# Reading the interface between a minibinder and major sperm protein

The starting design is a helical minibinder of 72 residues, and the model finds no settled way to seat it on its target, the major sperm protein of the nematode Meloidogyne. All structures and effects on binding described here are computed predictions, not laboratory measurements.

Target sequence: MRGRAGVQRQRSPSPLRSGFEIVEQVRASPKRLVFNAKGGYDAFILSNDSTGVKYGFKIMSTDNDFFKFTPIIGFLSASSAVKIHVLRERGPQASGDRCEILFKRVDRNMNDPVAVFAGKPVPDCILQVELVTR

Starting design: SEEKFEKFYDRGMKLIDAINKALAKQDAAKVSKLKKEAKKYAKDAKKEFKDEDPDDVEEVNKNRKFLEALIQ

The two are predicted to dock like this:
């Protein structure tokens, strides 16, 4: 449910969630991966805590010359999790690298994740994972 | 062994790309086939470079470990 809640984007919450944000039940964990400039591998988990909502997901990075993700696009069924494997190729240090995971609610019988993101729809949720190079 | 190192590096990178493309197409049969190829690749790479200094074959070992994680 992205509707009017999307226009009241939370900026910086006080101790309680003081914003009026609709929270989709998807999570990414951990929210930070650390790599060597010589490259390496790591992973994060996308989790869907809902009992009845299916999502398509697509991973975008701010600078993807050095980062590869597998799977980079797919589905995240209700009450399920998907491991995203991340490979950093060797390359110079870059600051501010992160990936964004775009989520879009889909019908249970949707079976083409590429079609979900064709036409660049407005996603229902975006999560971020930092990709730190030390 | 430089020629073999480069062939194994390229083979690993091609497998990673192929798996990702097959996943995007939801081609489950091809994903299964490619995972079997990745398993063979990991075994072959371990055998080929077992006596090498890990720092000398690091890029092949990174591809191998990445593919091993994908086939878990």
């Amino acid at each position: 449910m992205r509707g009017r809640a999307g226009v009241q984007r939370q900026r910086s919450p006080s101790p309680l969630r003081s914003g009026f944000e609709i929270v989709e039940q998807v999570r990414a964990s951990p929210k930070r991966l650390v790599f060597n400039a010589k490259g390496g591998y790591d992973a994060f988990i996308l989790s869907n805590d809902s009992t009845g909502v299916k999502y398509g997901f697509k991973i975008m990075s701010t600078d993807n010359d050095f980062f590869k993700f597998t799977p980079i696009i797919g589905f995240l069924s209700a009450s399920s999790a998907v491991k995203i494997h991340v490979l950093r190729e060797r390359g110079p240090q870059a600051s501010g690298d992160r990936c964004e995971i775009l989520f879009k609610r889909v019908d249970r019988n949707m079976n083409d994740p590429v079609a979900v993101f064709a036409g660049k729809p407005v996603p229902d949720c975006i999560l971020q994972v930092e990709l730190v190079t030390r | 062994s430089e020629e073999k190192f480069e062939k194994f590096y390229d083979r690993g990178m091609k497998l990673i790309d192929a798996i990702n493309k097959a996943l995007a197409k939801q081609d489950a049969a091809k994903v299964s086939k490619l995972k079997k190829e990745a398993k063979k690749y990991a075994k072959d790479a371990k055998k080929e470079f077992k006596d090498e200094d890990p720092d000398d074959v690091e890029e092949v070992n990174k591809n191998r470990k990445f593919l091993e994680a994908l086939i878990q």

Each round makes one replacement in the reference, meaning the best design so far, and compares the result with it.

## Along binder helix 3

Q: Round 1 tries E59M, trading an acidic side chain for a flexible, nonpolar one. With the binder unplaced, E59 has no reliable contacts. What happens?

A: The variant is a poorer predicted binder and is set aside. It remains unplaced, so contacts cannot explain the result.

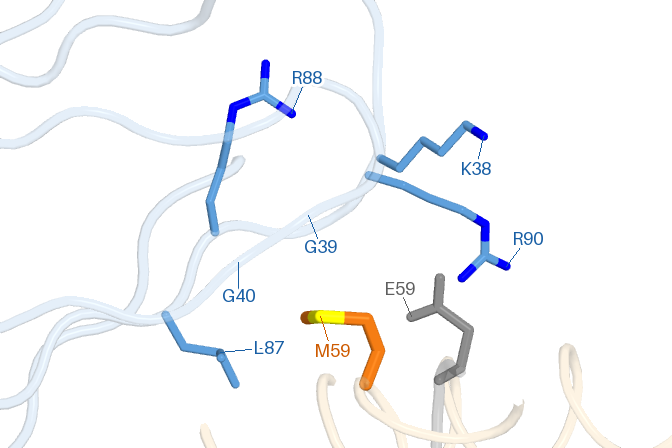
Binder replacement E59M, with the old side chain in gray, the new one in orange, and target K38, G39, G40, L87, R88 and R90 in blue. Only one of the repeated predictions is pictured each time, with dashes for its possible hydrogen bonds; some don't hold up in repeat predictions, and the text doesn't count them.

Q: Round 2 removes a methyl group with A69G. Binder A69 likewise has no known partner. How does glycine fare?

A: By the model, the design is less likely to bind, and it has no settled placement. Glycine tends to loosen helices, which may be the cost.

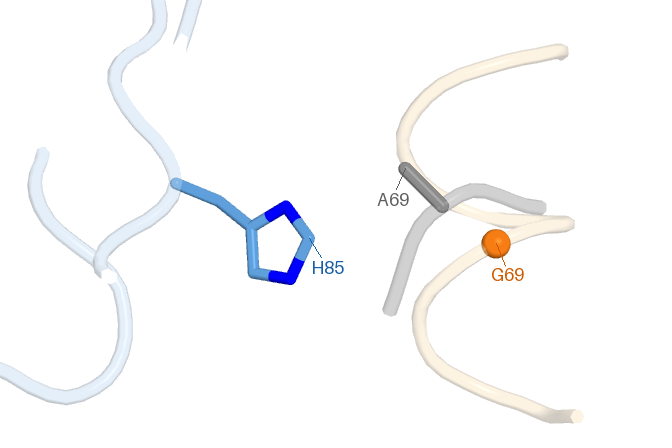
Binder replacement A69G beside target H85.

Q: Round 3, F66Y, adds a hydroxyl to a ring whose contacts are still undefined. What is the effect?

A: This is a poorer predicted binder, so F66 stays. There is still no dependable interface from which to read a reason.

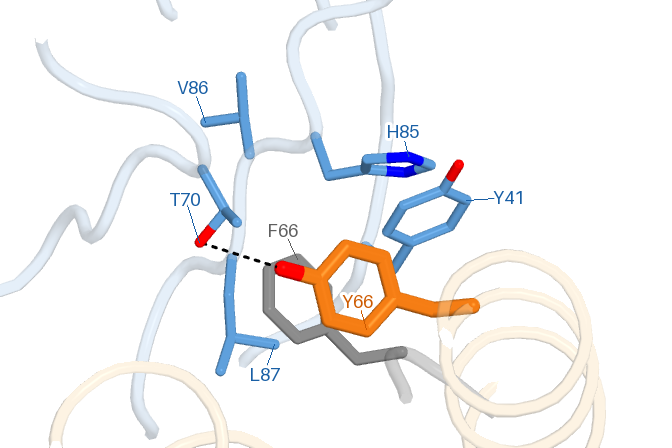
Binder replacement F66Y with target Y41, T70, H85, V86 and L87.

Q: Round 4, K62A, cuts a long, positive side chain with no established contacts down to a methyl. How does it compare?

A: The design is far more likely to bind, by the model, and becomes the reference. It now docks in a defined position, with binder A62 against target G39 and G40. Glycines leave their backbone exposed, so alanine probably lets the helix approach a surface where lysine lacks room. Removing a positive charge near target K38 may also help.

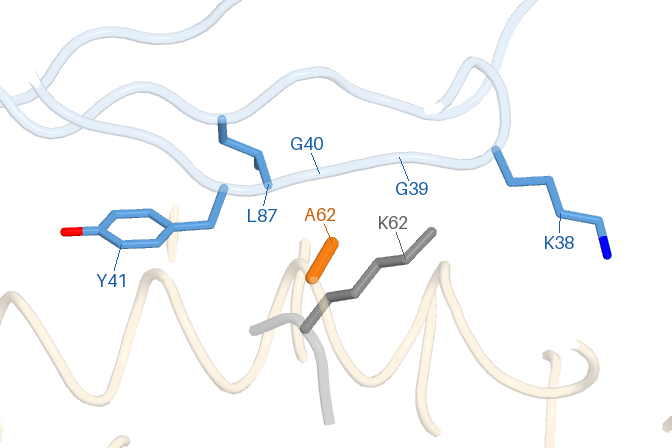
Binder replacement K62A with target K38, G39, G40, Y41 and L87.

Q: Binder L70 rests against target T70 and H85. What follows when round 5 moves its branch point with L70I?

A: Predicted binding is about the same, and the reference keeps leucine. Isoleucine touches the same residues, suggesting that this patch accepts either nonpolar shape.

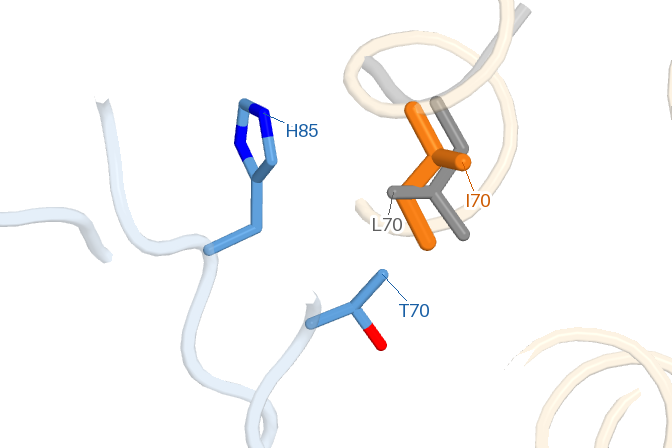
Binder replacement L70I beside target T70 and H85.

Q: Binder A62 lies on target G39 and G40. Round 6 puts a branched, polar residue there with A62T. What is the result?

A: The design is about as likely to bind, by the model, and A62 stays. Threonine touches only target G40. Elsewhere, binder Y9 gains a hydrogen bond to target E89, while binder E6 loses its salt bridge to target R90. The site seems to tolerate a little more bulk than alanine, with gains and losses offsetting each other.

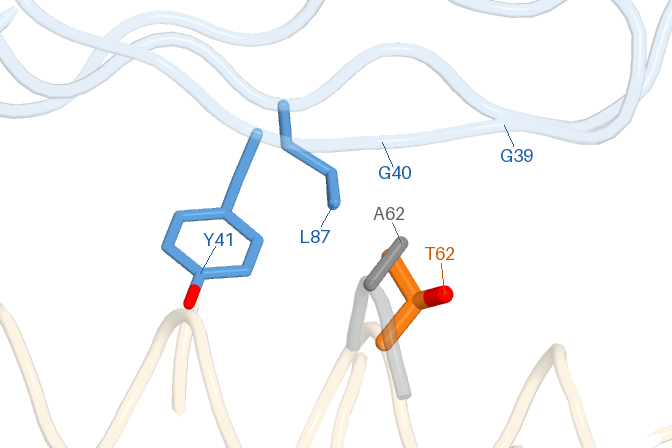
Binder replacement A62T with target G39, G40, Y41 and L87.

Q: Binder E59 now leans on target K38 and R90. How does E59M fare in round 7, with K62A in place?

A: It gives a far poorer predicted binder and is dropped. Methionine touches target R90 but not K38, and the salt bridges from binder E6 to target R90 and from binder D17 to target K68 disappear. The likely problem is giving up charge attraction on a positive surface without gaining much nonpolar packing.

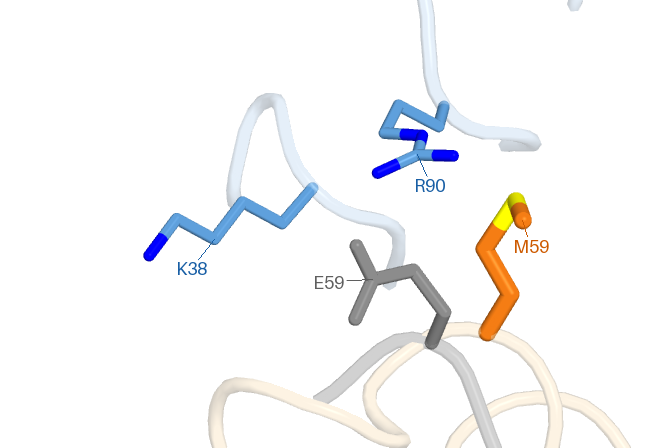
Binder replacement E59M with target K38 and R90.

## Binder helix 1 and the target's E89–R90 loop

Q: Binder Y9 lies against target R90. Round 8, Y9L, exchanges its ring for a smaller aliphatic group. What happens?

A: By the model, binding becomes less likely. Leucine makes no lasting target contact, and binder D55, E58 and E59 lose contacts with target K38, although binder N20 gains some with target T70 and I72. Leucine may be too short to reach the loop and has no polar group to suit an exposed position.

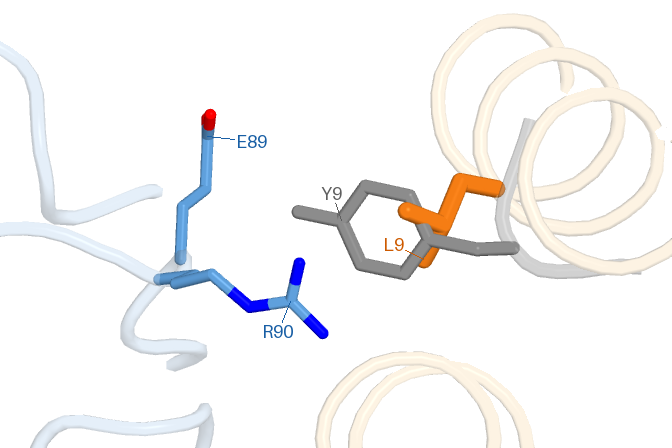
Binder replacement Y9L with target E89 and R90.

Q: Round 9 replaces the same tyrosine, still against target R90, with a polar amide. How does Y9Q do?

A: Predicted binding is essentially unchanged, and Y9 stays. Like leucine, glutamine has no steady hold on the target, and binder N20 gains the same contacts. Contacts therefore do not explain the difference between the two, though glutamine may be more comfortable in charged, watery surroundings.

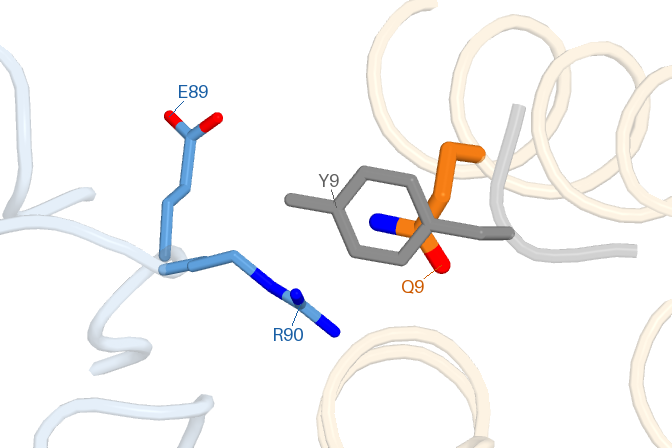
Binder replacement Y9Q with target E89 and R90.

Q: Round 10, Y9W, enlarges the ring that meets target R90. What is the outcome?

A: The variant is a poorer predicted binder. Tryptophan settles against target E89 instead, and the salt bridges to target R90 and K68 are lost. Its bulk may nudge helix 1 away from those pairings.

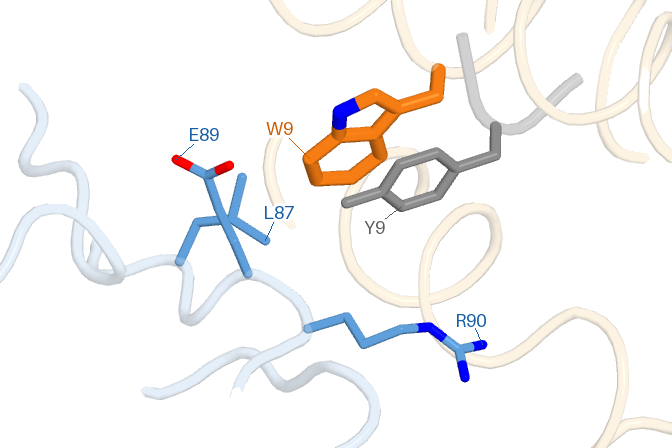
Binder replacement Y9W with target L87, E89 and R90.

Q: Round 11, Y9F, keeps the ring that meets target R90 and removes only its hydroxyl. How does that compare?

A: This design is less likely to bind, by the model. Phenylalanine merely grazes target E89, and the same salt bridges vanish. Taken together, the variants suggest that position 9 prefers a polar tip, as in tyrosine or glutamine, to a largely nonpolar side chain.

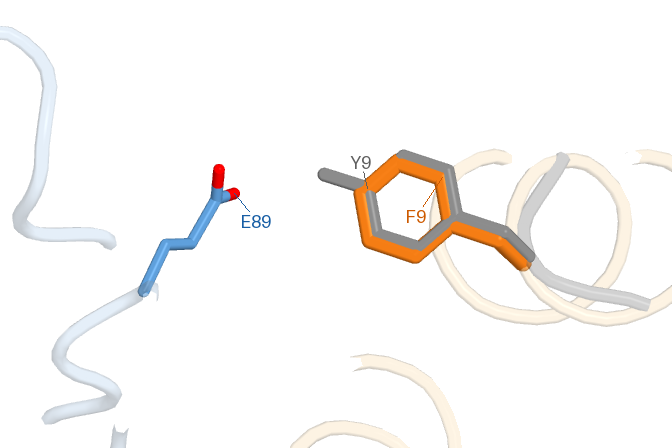
Binder replacement Y9F near target E89, with the old binder laid onto the new pose.

## Around target L87 and K68

Q: The reference still carries only K62A, and its N63 on helix 3 just brushes target L87. What does N63I do in round 12?

A: It makes a far better predicted binder, which becomes the reference. Isoleucine sits firmly against target L87. Binder I16 now reaches target K68, binder A62 reaches target Y41, and binder Y9 hydrogen-bonds to the backbone of target R90. Some contacts go, including that of binder E59 with R90. A nonpolar partner probably suits the target's leucine better than an amide, which is costly to take out of water.

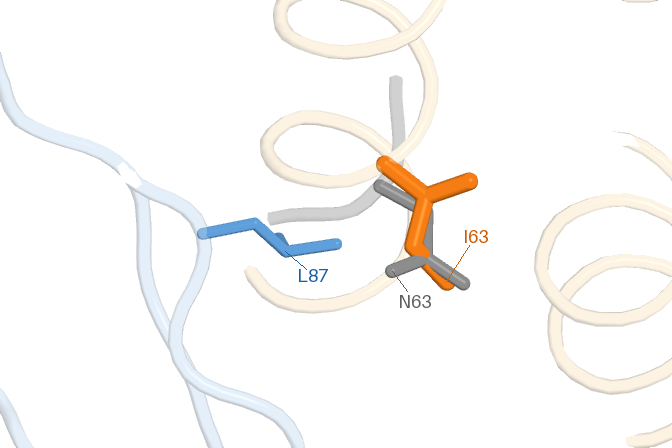
Binder replacement N63I beside target L87.

Q: Binder I16 on helix 1 lies along target K68. Round 13 substitutes its isomer with I16L. What follows?

A: Binding is less likely, by the model, so I16 stays. Leucine only skims target K68 and L87, and K68 loses both its contact with binder M13 and its salt bridge to binder D17. Isoleucine's shape may help hold the lysine where those neighbours can reach it.

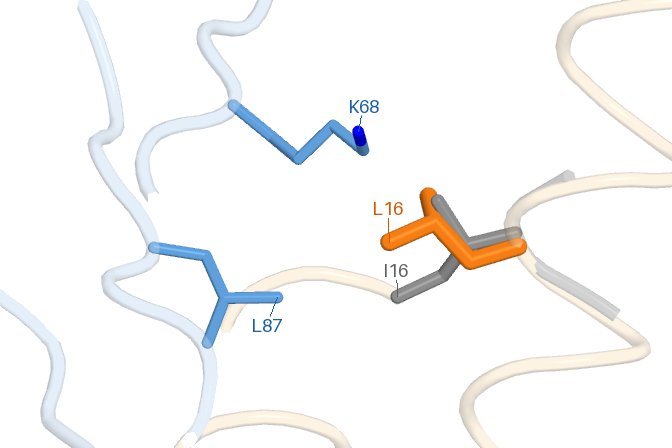
Binder replacement I16L with target K68 and L87.

## Around target R90, K38 and N36

Q: Binder E6 on helix 1 forms a salt bridge with target R90. What happens when round 14 reverses its charge with E6R?

A: The model finds the design about equally likely to bind, and the reference keeps E6. Arginine has no persistent target contact, and the binder shifts: its Y9 leaves target R90 for a hydrogen bond to E89, and its M13 meets target L87. The salt bridge appears dispensable, perhaps because other contacts compensate.

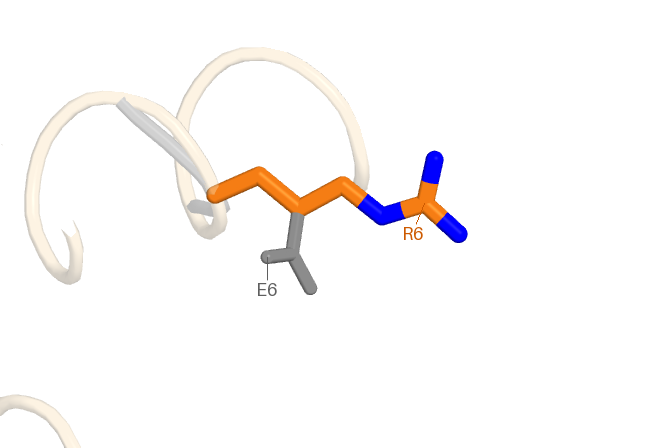
Binder replacement E6R, with the old binder laid onto the new pose and no target residue close enough to draw.

Q: With K62A/N63I in place, binder E59 touches only target K38. How does E59M fare in round 15?

A: The variant is a better predicted binder and becomes the reference. Methionine stretches across target G39, L87, E89 and R90. Binder F5 also meets target R90 and binder D55 hydrogen-bonds to target N36, although the E6 salt bridge is lost. Only N63I separates this round from round 7, so it accounts for the reversal. Plausibly, I63 seats the helix so that M59, one turn away, can join the same nonpolar cluster.

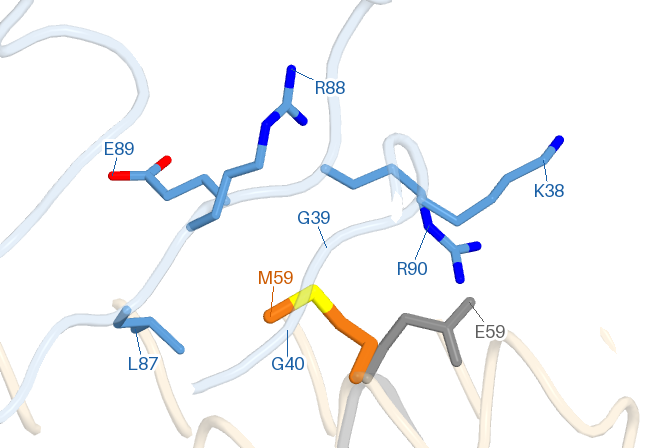
Binder replacement E59M with target K38, G39, G40, L87, R88, E89 and R90.

Q: Binder E58 on helix 3 hydrogen-bonds to target N36. Round 16 places an aromatic ring there with E58Y. What is the effect?

A: The design is less likely to bind, by the model, and E58 stays. Tyrosine covers target N36, K38 and G39 and hydrogen-bonds to the G39 backbone. However, binder D55, F5 and I16 lose their respective holds on target N36, R90 and K68. Those losses, and the missing negative charge near K38, may outweigh the added contacts.

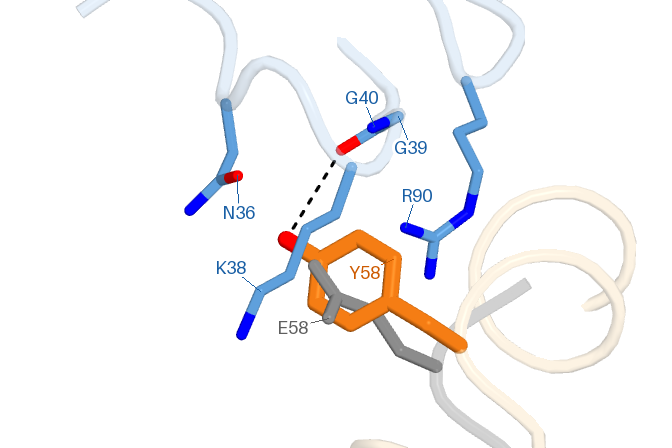
Binder replacement E58Y with target N36, K38, G39, G40 and R90, with the old binder laid onto the new pose.

## The whole interface

The best design carries E59M/K62A/N63I. It is a far better predicted binder than the start, and the model places it on the target with confidence.

Final design: SEEKFEKFYDRGMKLIDAINKALAKQDAAKVSKLKKEAKKYAKDAKKEFKDEDPDDVEMVNAIRKFLEALIQ

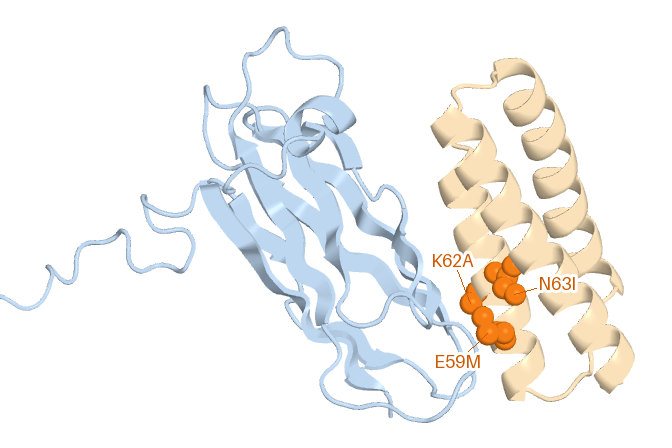
The final complex, with the target in pale blue, the binder in pale orange and the side chains that differ from the start as orange spheres.

The predictions favor a helix that lays a nonpolar face over target L87 and the neighbouring strands. Binder position 62 needs a small residue against target G40, with alanine and threonine about equal. Position 63 does well with isoleucine against L87, and methionine at 59 pays off only once that isoleucine is present. Binder F66 spans target K68 to T70 and H85 to L87, while binder A69 and L70 meet target H85 and T70, respectively. Isoleucine also serves at binder position 70.

Around this core, the favored design offers acidic and polar partners. Binder D17 pairs with target K68, with binder I16 alongside. Binder D56 pairs with target R90, binder Y9 bonds to that residue's backbone, and binder D55 and E58 bond to target N36. The roles of D17, D55 and D56 rest on modelled contacts alone, since they are never replaced.

In the binder, the predictions argue against lysine at 62, asparagine at 63, leucine at 16, tyrosine at 58 and largely nonpolar residues at 9. Tyrosine at 66 and glycine at 69 are also disfavored, though both are tried only before the binder has a settled position. As E59M shows, the predicted value of a replacement can change with its neighbours.